# Substitutions in a minibinder against a RidA family protein

The target is a bacterial RidA family protein.

Target sequence: MRVHEVIHTDKGPAALGPYSQATKLPVGDRSLVFVAGQIPLDPETGELIGGSAGDQAHRVMQNVQVILEAAGSSLDQVLKTTIFLSSMDLFAEVNEAYASYFVDAPPARATVAVAGLPKNVEVEIEVLGYC

Starting minibinder sequence: HLSKDEQIQQIINSAAEIDREIMKELGLDPPKDYEEHEPARPGNDTIYEAKDLNSPEKKNKAAELARATEEAITKKIIKVLLS

Co-folded model of the target and the binder:
């Protein structure tokens, strides 16, 4: 028996390496959902989308959403996000797209510029949710 | 006295303070030259910026910090849920 449940959905991009789209861990009366860092992959083609950093952030958040839903969670049940950017110059554009997915009480958030991201993308978002 | 949900919400609302404490422990500057960008609450938003964008070591350190603070917050939440 595994201590965690592996989450998979065809509505999200297939994993590009030895990782799960998310894992779900029972803790007391709830479960924590750990969504692997999403990059702006088209879930049907597996290719990076083109477009602005805002377009990419939208794609990332849509991928997060479908993975959370497959885990029995939702964007309303996000506790914390971590946004990784290739440059803080992208923050305003990424933030505008990101903010559109949270209506009331947004989760805790950390935003950081990093030296390198998978496939040289400009934005990656990791998410901690619950159900 | 506080419900588990209320305790978790307190952790979430103070996430930025936890991040700042870990920054100080690691000898990193708090975010500067950045006005507070508040989608909802100042206590739940943190921005890490390397002082020298041409220093991959500083960017790697910032990423390491972001992961360390997420881990610390997760451990606090697990402790509440299991209490």
């Amino acid at each position: 028996m595994r201590v965690h449940e592996v989450i998979h959905t065809d509505k999200g991009p297939a994993a590009l390496g030895p990782y799960s789209q998310a894992t779900k861990l029972p803790v007391g009366d709830r479960s924590l959902v750990f969504v692997a860092g999403q990059i702006p992959l088209d879930p049907e083609t597996g290719e990076l989308i083109g477009g602005s950093a805002g377009d990419q952030a939208h794609r990332v958040m849509q991928n997060v959403q479908v993975i959370l839903e497959a885990a029995g969670s939702s964007l309303d049940q996000v506790l914390k996000t971590t946004i990784f950017l290739s440059s803080m110059d992208l923050f305003a554009e990424v933030n505008e797209a990101y903010a559109s997915y949270f209506v009331d009480a947004p989760p805790a958030r950390a935003t950081v510029a990093v030296a390198g991201l998978p496939k040289n993308v400009e934005v990656e978002i990791e998410v901690l949710g619950y159900c | 006295h506080l419900s588990k949900d209320e305790q978790i919400q307190q952790i979430i609302n103070s996430a930025a303070e936890i991040d700042r404490e870990i920054m100080k422990e690691l000898g990193l500057d708090p975010p500067k030259d950045y006005e507070e960008h508040e989608p909802a609450r100042p206590g739940n938003d943190t921005i890490y910026e390397a002082k020298d964008l041409n220093s991959p070591e500083k960017k790697n350190k910032a990423a390491e910090l972001a992961r360390a603070t997420e881990e610390a917050i997760t451990k606090k939440i697990i402790k509440v849920l299991l209490s």

All structures here are modelled, and every statement about binding is a prediction drawn from them, not a measurement.

## Y34I and I47Q

With Y34I and I47Q together, predicted binding is unchanged, so the starting design remains the parent. On the binder's first strand, Ile34 loses the tyrosine's contact with target Phe91. On the second, Gln47 keeps the isoleucine's contact with Phe91 but lets go of target Met88. Binder Lys59 gains contacts with target Ser86 and Ala113, which may compensate.

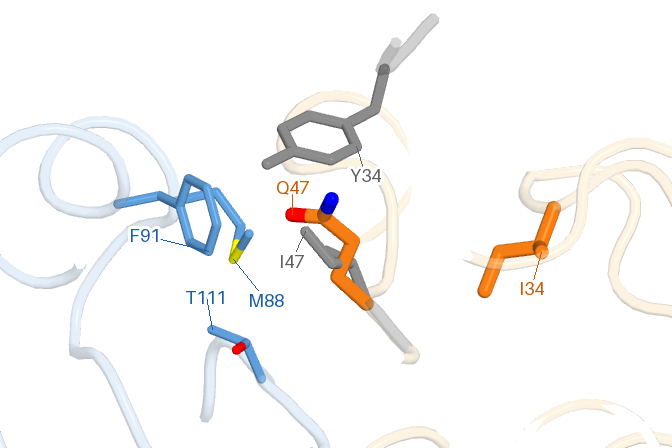
I47Q and Y34I, with old side chains in gray, new ones in orange, and target Met88, Phe91 and Thr111 in blue. Each close-up shows one of several predicted models, with close polar atoms joined by dashes; the discussion ignores those that don't recur across predictions.

## Y34L and I73D

Combining Y34L with I73D is expected to hurt. Binder Leu34 still rests against target Phe91, while Asp73, on the second helix, keeps the isoleucine's contact with target Lys80 and adds a salt bridge to it. Elsewhere, binder Asp5 loses its bridge to target Arg30. Desolvating the aspartate may cost more than the ion pair repays, though neither substitution is tested alone.

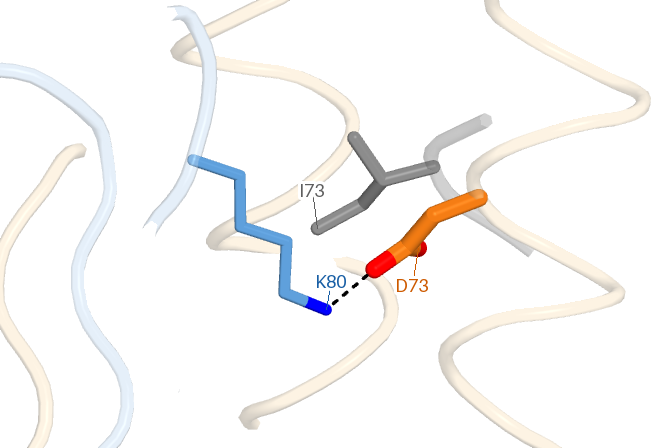
I73D beside target Lys80.

## H37Q

H37Q is predicted to be tolerated. Neither histidine nor glutamine holds a steady contact with the target from this binder loop, so there is probably little to gain or lose.

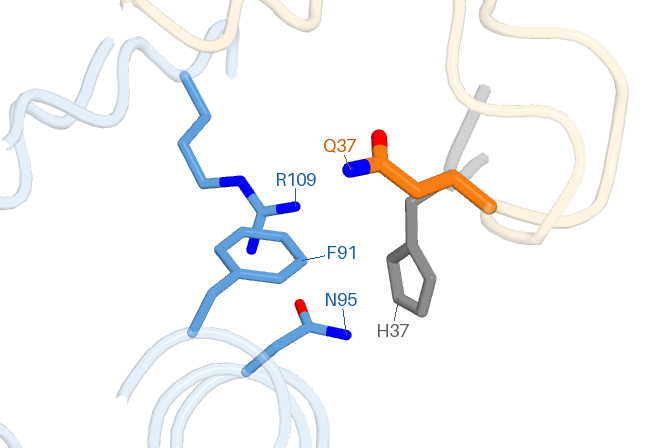
H37Q with target Phe91, Asn95 and Arg109.

## H37N and K59E

The H37N and K59E mutant matches the parent in predicted affinity. Binder Asn37, like the histidine, makes no lasting contact. Glu59, on the second helix, lies against target Ala115 as the lysine does and adds a hydrogen bond to its backbone, with no apparent net benefit.

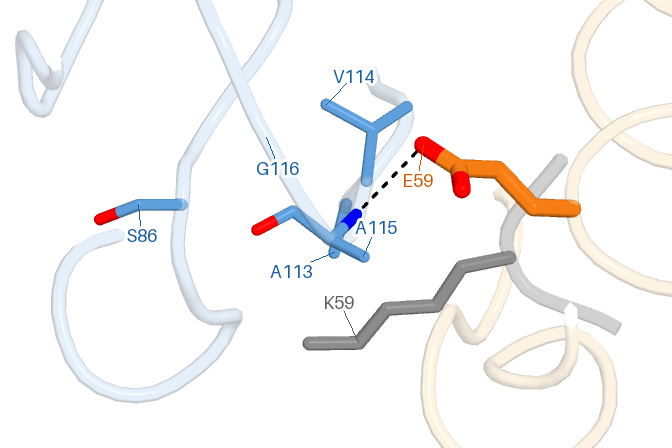
K59E with target Ser86, Ala113, Val114, Ala115 and Gly116.

## I12S and A66G

When I12S is paired with A66G, predicted affinity falls. Ile12, on the binder's first helix, sits against target Leu79 and Ala108; serine trades that nonpolar packing for a hydrogen bond to the Leu79 backbone. Binder Ala66 grazes target Thr82 and Val112, whereas glycine reaches only Thr82 and may loosen the second helix. Either change could be responsible.

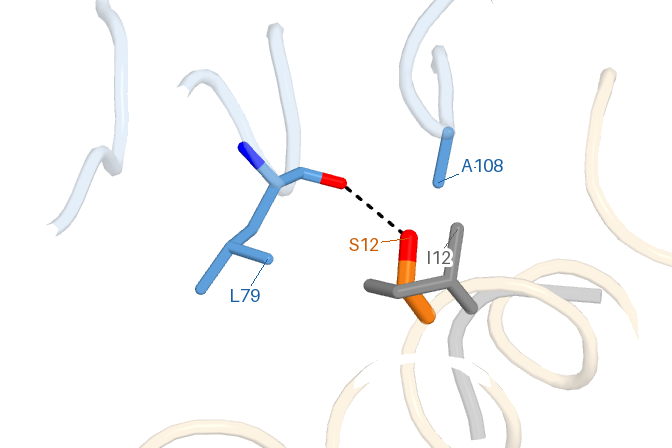
I12S with target Leu79 and Ala108.

## A62E and L81Q

A62E with L81Q is predicted to be severely damaging. In the parent's second helix, Ala62 brushes target Val112, and Leu81 nestles against target Val27, Arg30 and Leu32. The mutant cannot be placed reliably on the target, so its contacts are unknown. Bringing polar groups to two largely nonpolar patches is a plausible cause.

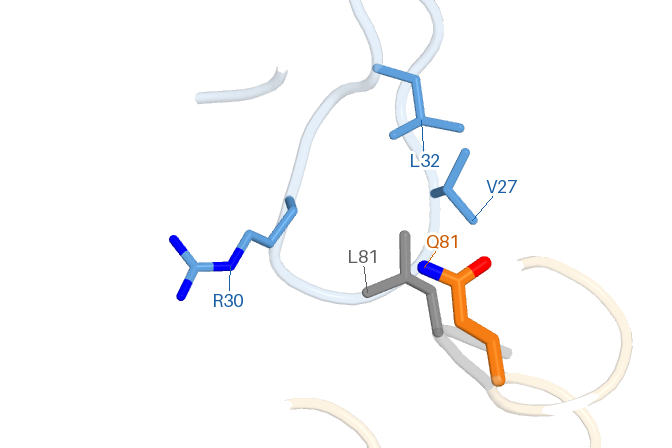
L81Q laid onto the parent's pose, with target Val27, Arg30 and Leu32.

## N44F and P56L

N44F and P56L leave predicted binding where it is. In the binder loop, Phe44 preserves the main-chain hydrogen bond with target Arg109 but loses the asparagine's contacts with target Pro106 and Ala108. Binder Arg41 takes over at Pro106, and Leu56 reaches target Ala115, which the proline does not. These exchanges may cancel out.

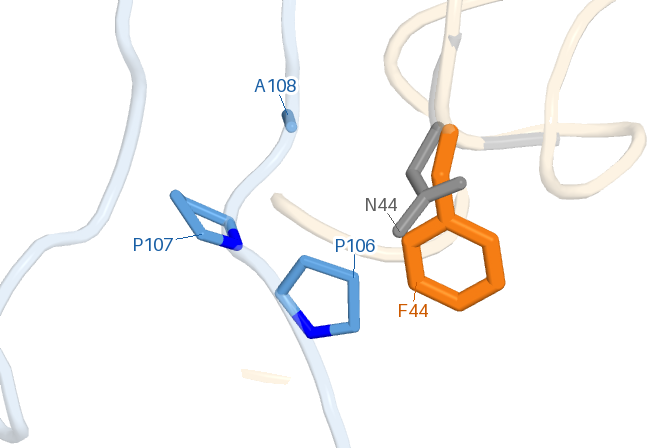
N44F with target Pro106, Pro107 and Ala108.

## K59E

On its own, K59E is expected neither to help nor to hurt. Lysine and glutamate both lean on target Ala115, suggesting that this contact does not depend on the sign of the charge.

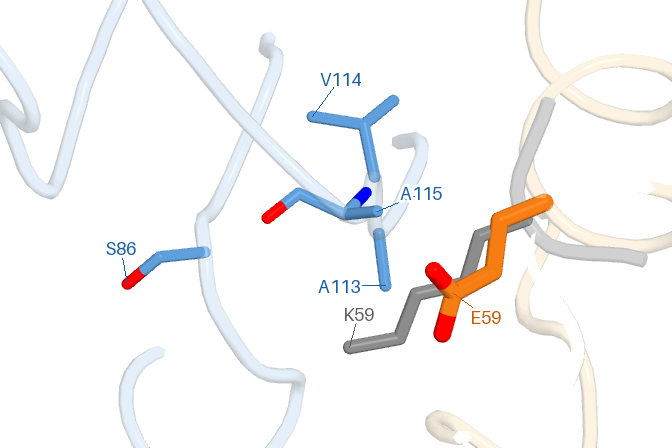
K59E with target Ser86, Ala113, Val114 and Ala115.

## K59M

Predicted affinity for the K59M mutant holds steady. Methionine keeps the contact with target Ala115 and extends it to Val114. Since positive, negative and nonpolar side chains fare alike, binder position 59 probably sits at a permissive edge of the interface.

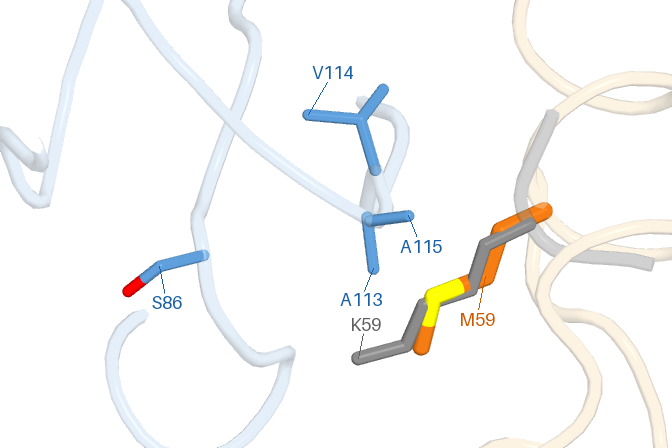
K59M with target Ser86, Ala113, Val114 and Ala115.

## H37D and I77R

With H37D and I77R, predicted binding is sharply reduced, and no trustworthy model of the complex emerges. In the parent, His37 has no steady partner, while Ile77, on the second helix, lightly touches target Leu32, Leu79 and Leu128. A long, charged arginine among those leucines is the likelier culprit, as other substitutions at position 37 are tolerated, but the aspartate cannot be excluded.

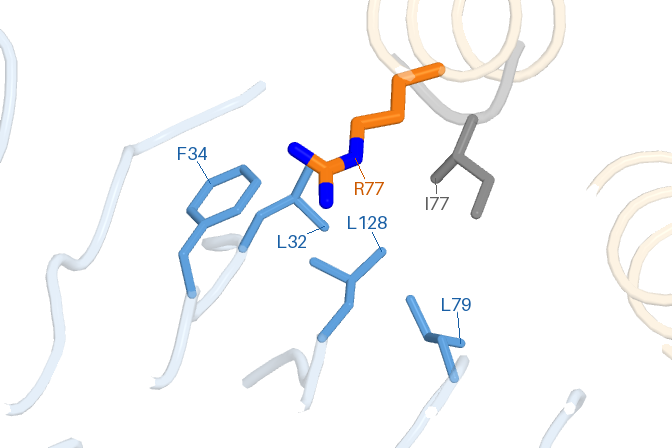
I77R laid onto the parent's pose, with target Leu32, Phe34, Leu79 and Leu128.

## A15Q

A15Q is expected to help, and this mutant becomes the parent. Ala15, on the binder's first helix, only just reaches target Ala108. The longer glutamine hydrogen-bonds to target Lys80 and the backbone of Arg109. An amide can both accept and donate hydrogen bonds, which probably suits this polar spot. The binder's loop contacts also shift: Arg41 engages target Pro106 and Pro107 as Asn44 releases Pro106.

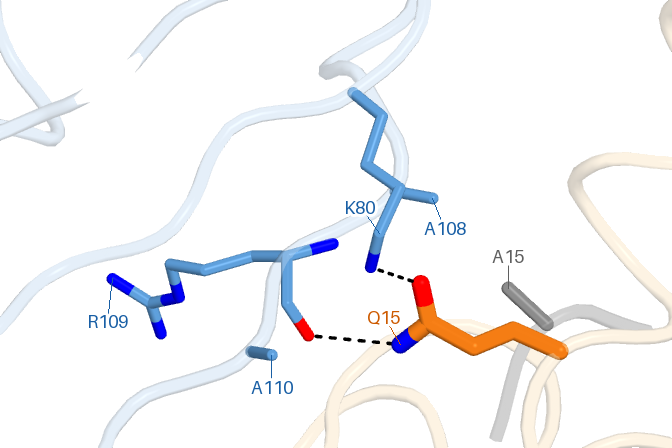
A15Q with target Lys80, Ala108, Arg109 and Ala110.

## A62L and E70T

On adding A62L and E70T, predicted affinity rises steeply, and both are carried forward. Binder Leu62 settles against target Val112, which the alanine only skims, and binder Ala66 now packs there too. Binder Glu70 lies against target Lys80 but also near the like-charged target Glu126; threonine removes that charge and hydrogen-bonds to target Thr82. Relief of repulsion and closer packing may both contribute, and their shares cannot be separated.

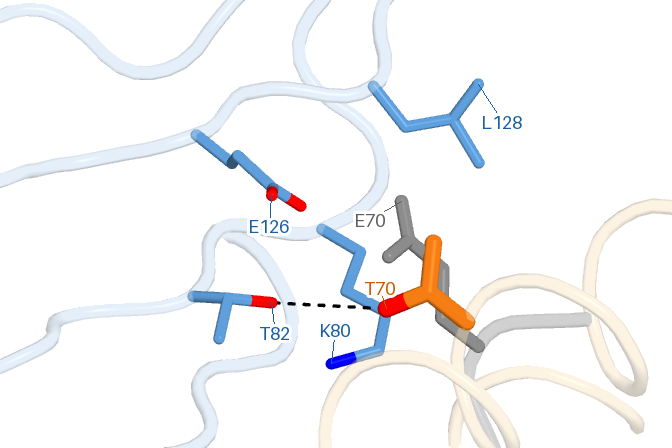
E70T with target Lys80, Thr82, Glu126 and Leu128.

## I12L and Y34V

I12L together with Y34V is predicted to be advantageous, and the parent takes on both. Binder Leu12 covers target Leu79 and Ala108 just as isoleucine does, and position 34 has no steady contact in either design. Elsewhere, binder Ala63 meets target Val114 and binder Thr70 bonds to target Lys80, while binder Leu62 loses its packing on Val112 and binder Arg41 approaches target Arg109. These mixed changes do not clearly explain the gain.

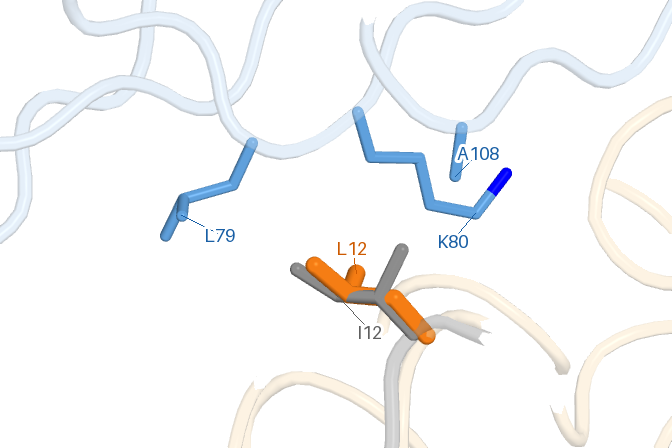
I12L with target Leu79, Lys80 and Ala108.

## N44V

N44V makes no appreciable difference to predicted binding. Valine retains both the asparagine's packing against target Ala108 and its main-chain hydrogen bond with target Arg109. That bond survives with phenylalanine too, so the backbone seems to matter more here than the side chain.

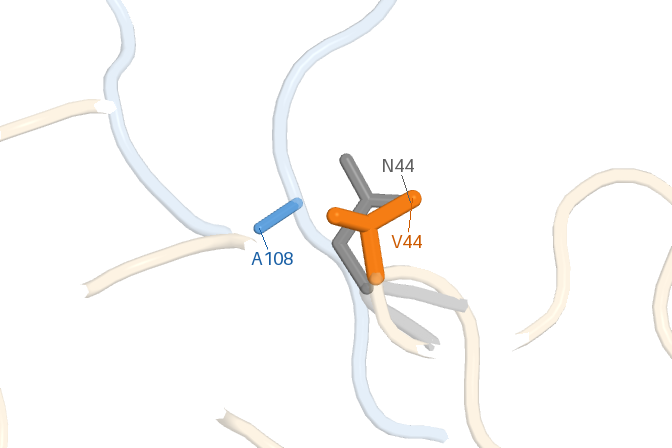
N44V beside target Ala108.

## R41N and P56V

The R41N and P56V pair is predicted to be tolerated. Binder Asn41 removes the positive charge near target Arg109 but finds no partner of its own, and Val56, like the proline, merely grazes target Ala115. The repulsion between the arginines may be weak, perhaps because a loop can move aside.

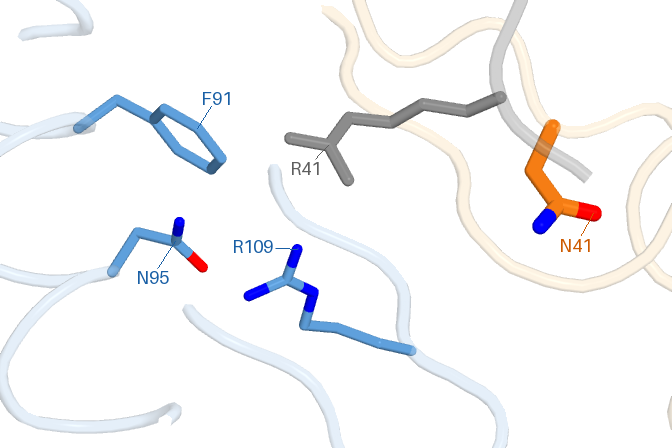
R41N with target Phe91, Asn95 and Arg109.

## A63S and I78K

After A63S and I78K, both on the second helix, predicted binding is unchanged. Binder Ser63 stays against target Val114. Binder Lys78 keeps the isoleucine's contact with target Val27 but not with Leu32. Its aliphatic stem may supply enough packing while the charge points toward solvent.

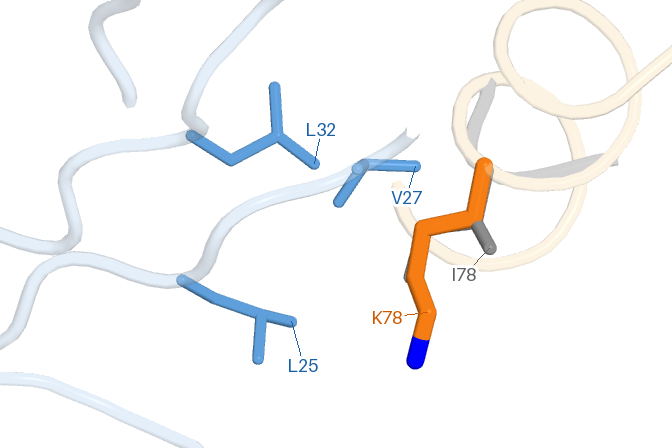
I78K with target Leu25, Val27 and Leu32.

## I47Q and L82E

I47Q with L82E is expected to be neutral. Binder Gln47 holds on to target Phe91 while giving up Met88 and Thr111, and Glu82 touches target Val27 as the leucine does. Lying at the end of the binder's helix, the glutamate can probably stay hydrated.

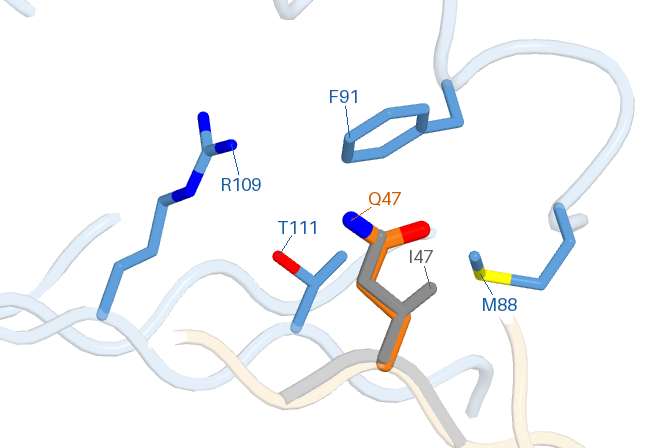
I47Q with target Met88, Phe91, Arg109 and Thr111.

## E49I and A63I

E49I and A63I together lower predicted affinity. On the binder's second strand, Ile49 meets the same target residues as the glutamate, Met88 and Ala113. Binder Ile63 keeps target Val114 and adds Phe84, but binder Tyr48 and Ala66 both come away from target Val112. The branched side chains may wedge the surfaces apart, though neither can be singled out.

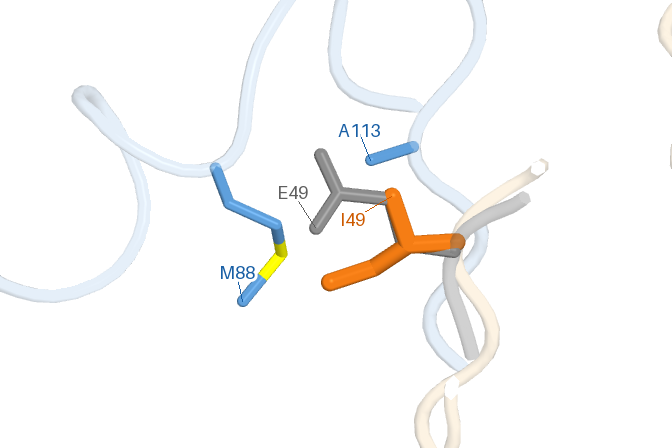
E49I with target Met88 and Ala113.

## Y48W

Y48W leaves predicted affinity level with the parent's, and is not carried forward. Tryptophan preserves the tyrosine's main-chain hydrogen bonds with target Thr111 and Ala113 and its packing against Val112. The larger ring finds no additional partner.

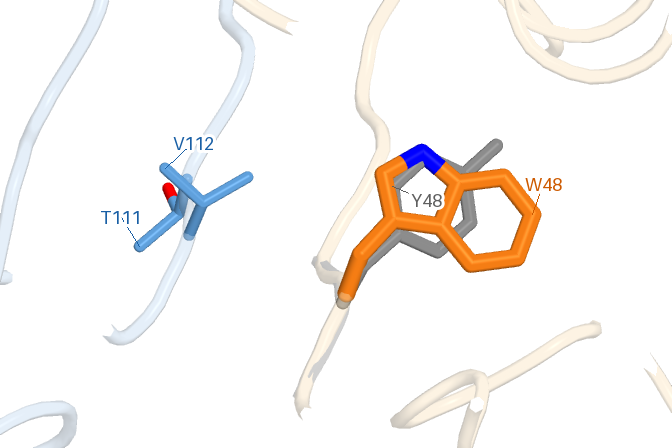
Y48W with target Thr111 and Val112.

## The final design and what the target wants

The best design carries I12L, A15Q, Y34V, A62L and E70T, and its predicted binding is greatly improved over the start.

Final sequence: HLSKDEQIQQILNSQAEIDREIMKELGLDPPKDVEEHEPARPGNDTIYEAKDLNSPEKKNKLAELARATTEAITKKIIKVLLS

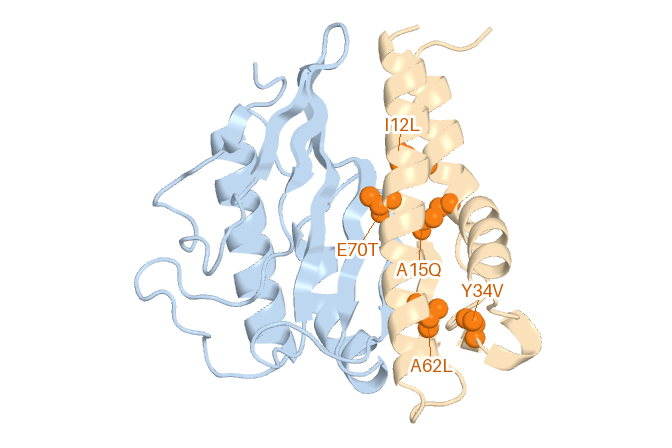
The whole final complex, with the target in pale blue, the binder in pale orange and the side chains that differ from the start as orange spheres.

The predictions favor a binder that pairs with the target's strand and packs helices alongside it. Binder Asn44, Thr46 and Tyr48 make main-chain hydrogen bonds along target Arg109, Thr111 and Ala113. Binder Asp5, Asp45 and Arg67 add salt bridges to target Arg30, Arg109 and Glu126, respectively, although none of the three is tested by substitution.

Around target Lys80 and Thr82, the favored designs use neutral hydrogen-bonding side chains: glutamine at binder position 15 and threonine at 70. They keep nonpolar residues at binder positions 12, 73, 77 and 81, facing target Leu79, Ala108, the stem of Lys80, Leu32 and Val27. Near target Val112 and Val114, the best combination is leucine at binder position 62 with alanines at 63 and 66. Binder positions 41, 44, 47, 56, 59, 78 and 82 appear permissive.

What to avoid is inferred from paired substitutions: acidic residues at binder positions 62, 70 and 73, polar or charged ones at 12, 77 and 81, glycine at 66, and isoleucines at 49 and 63 together. In these models, an added salt bridge or nonpolar contact is no guarantee of a gain, especially when existing contacts are lost along the way.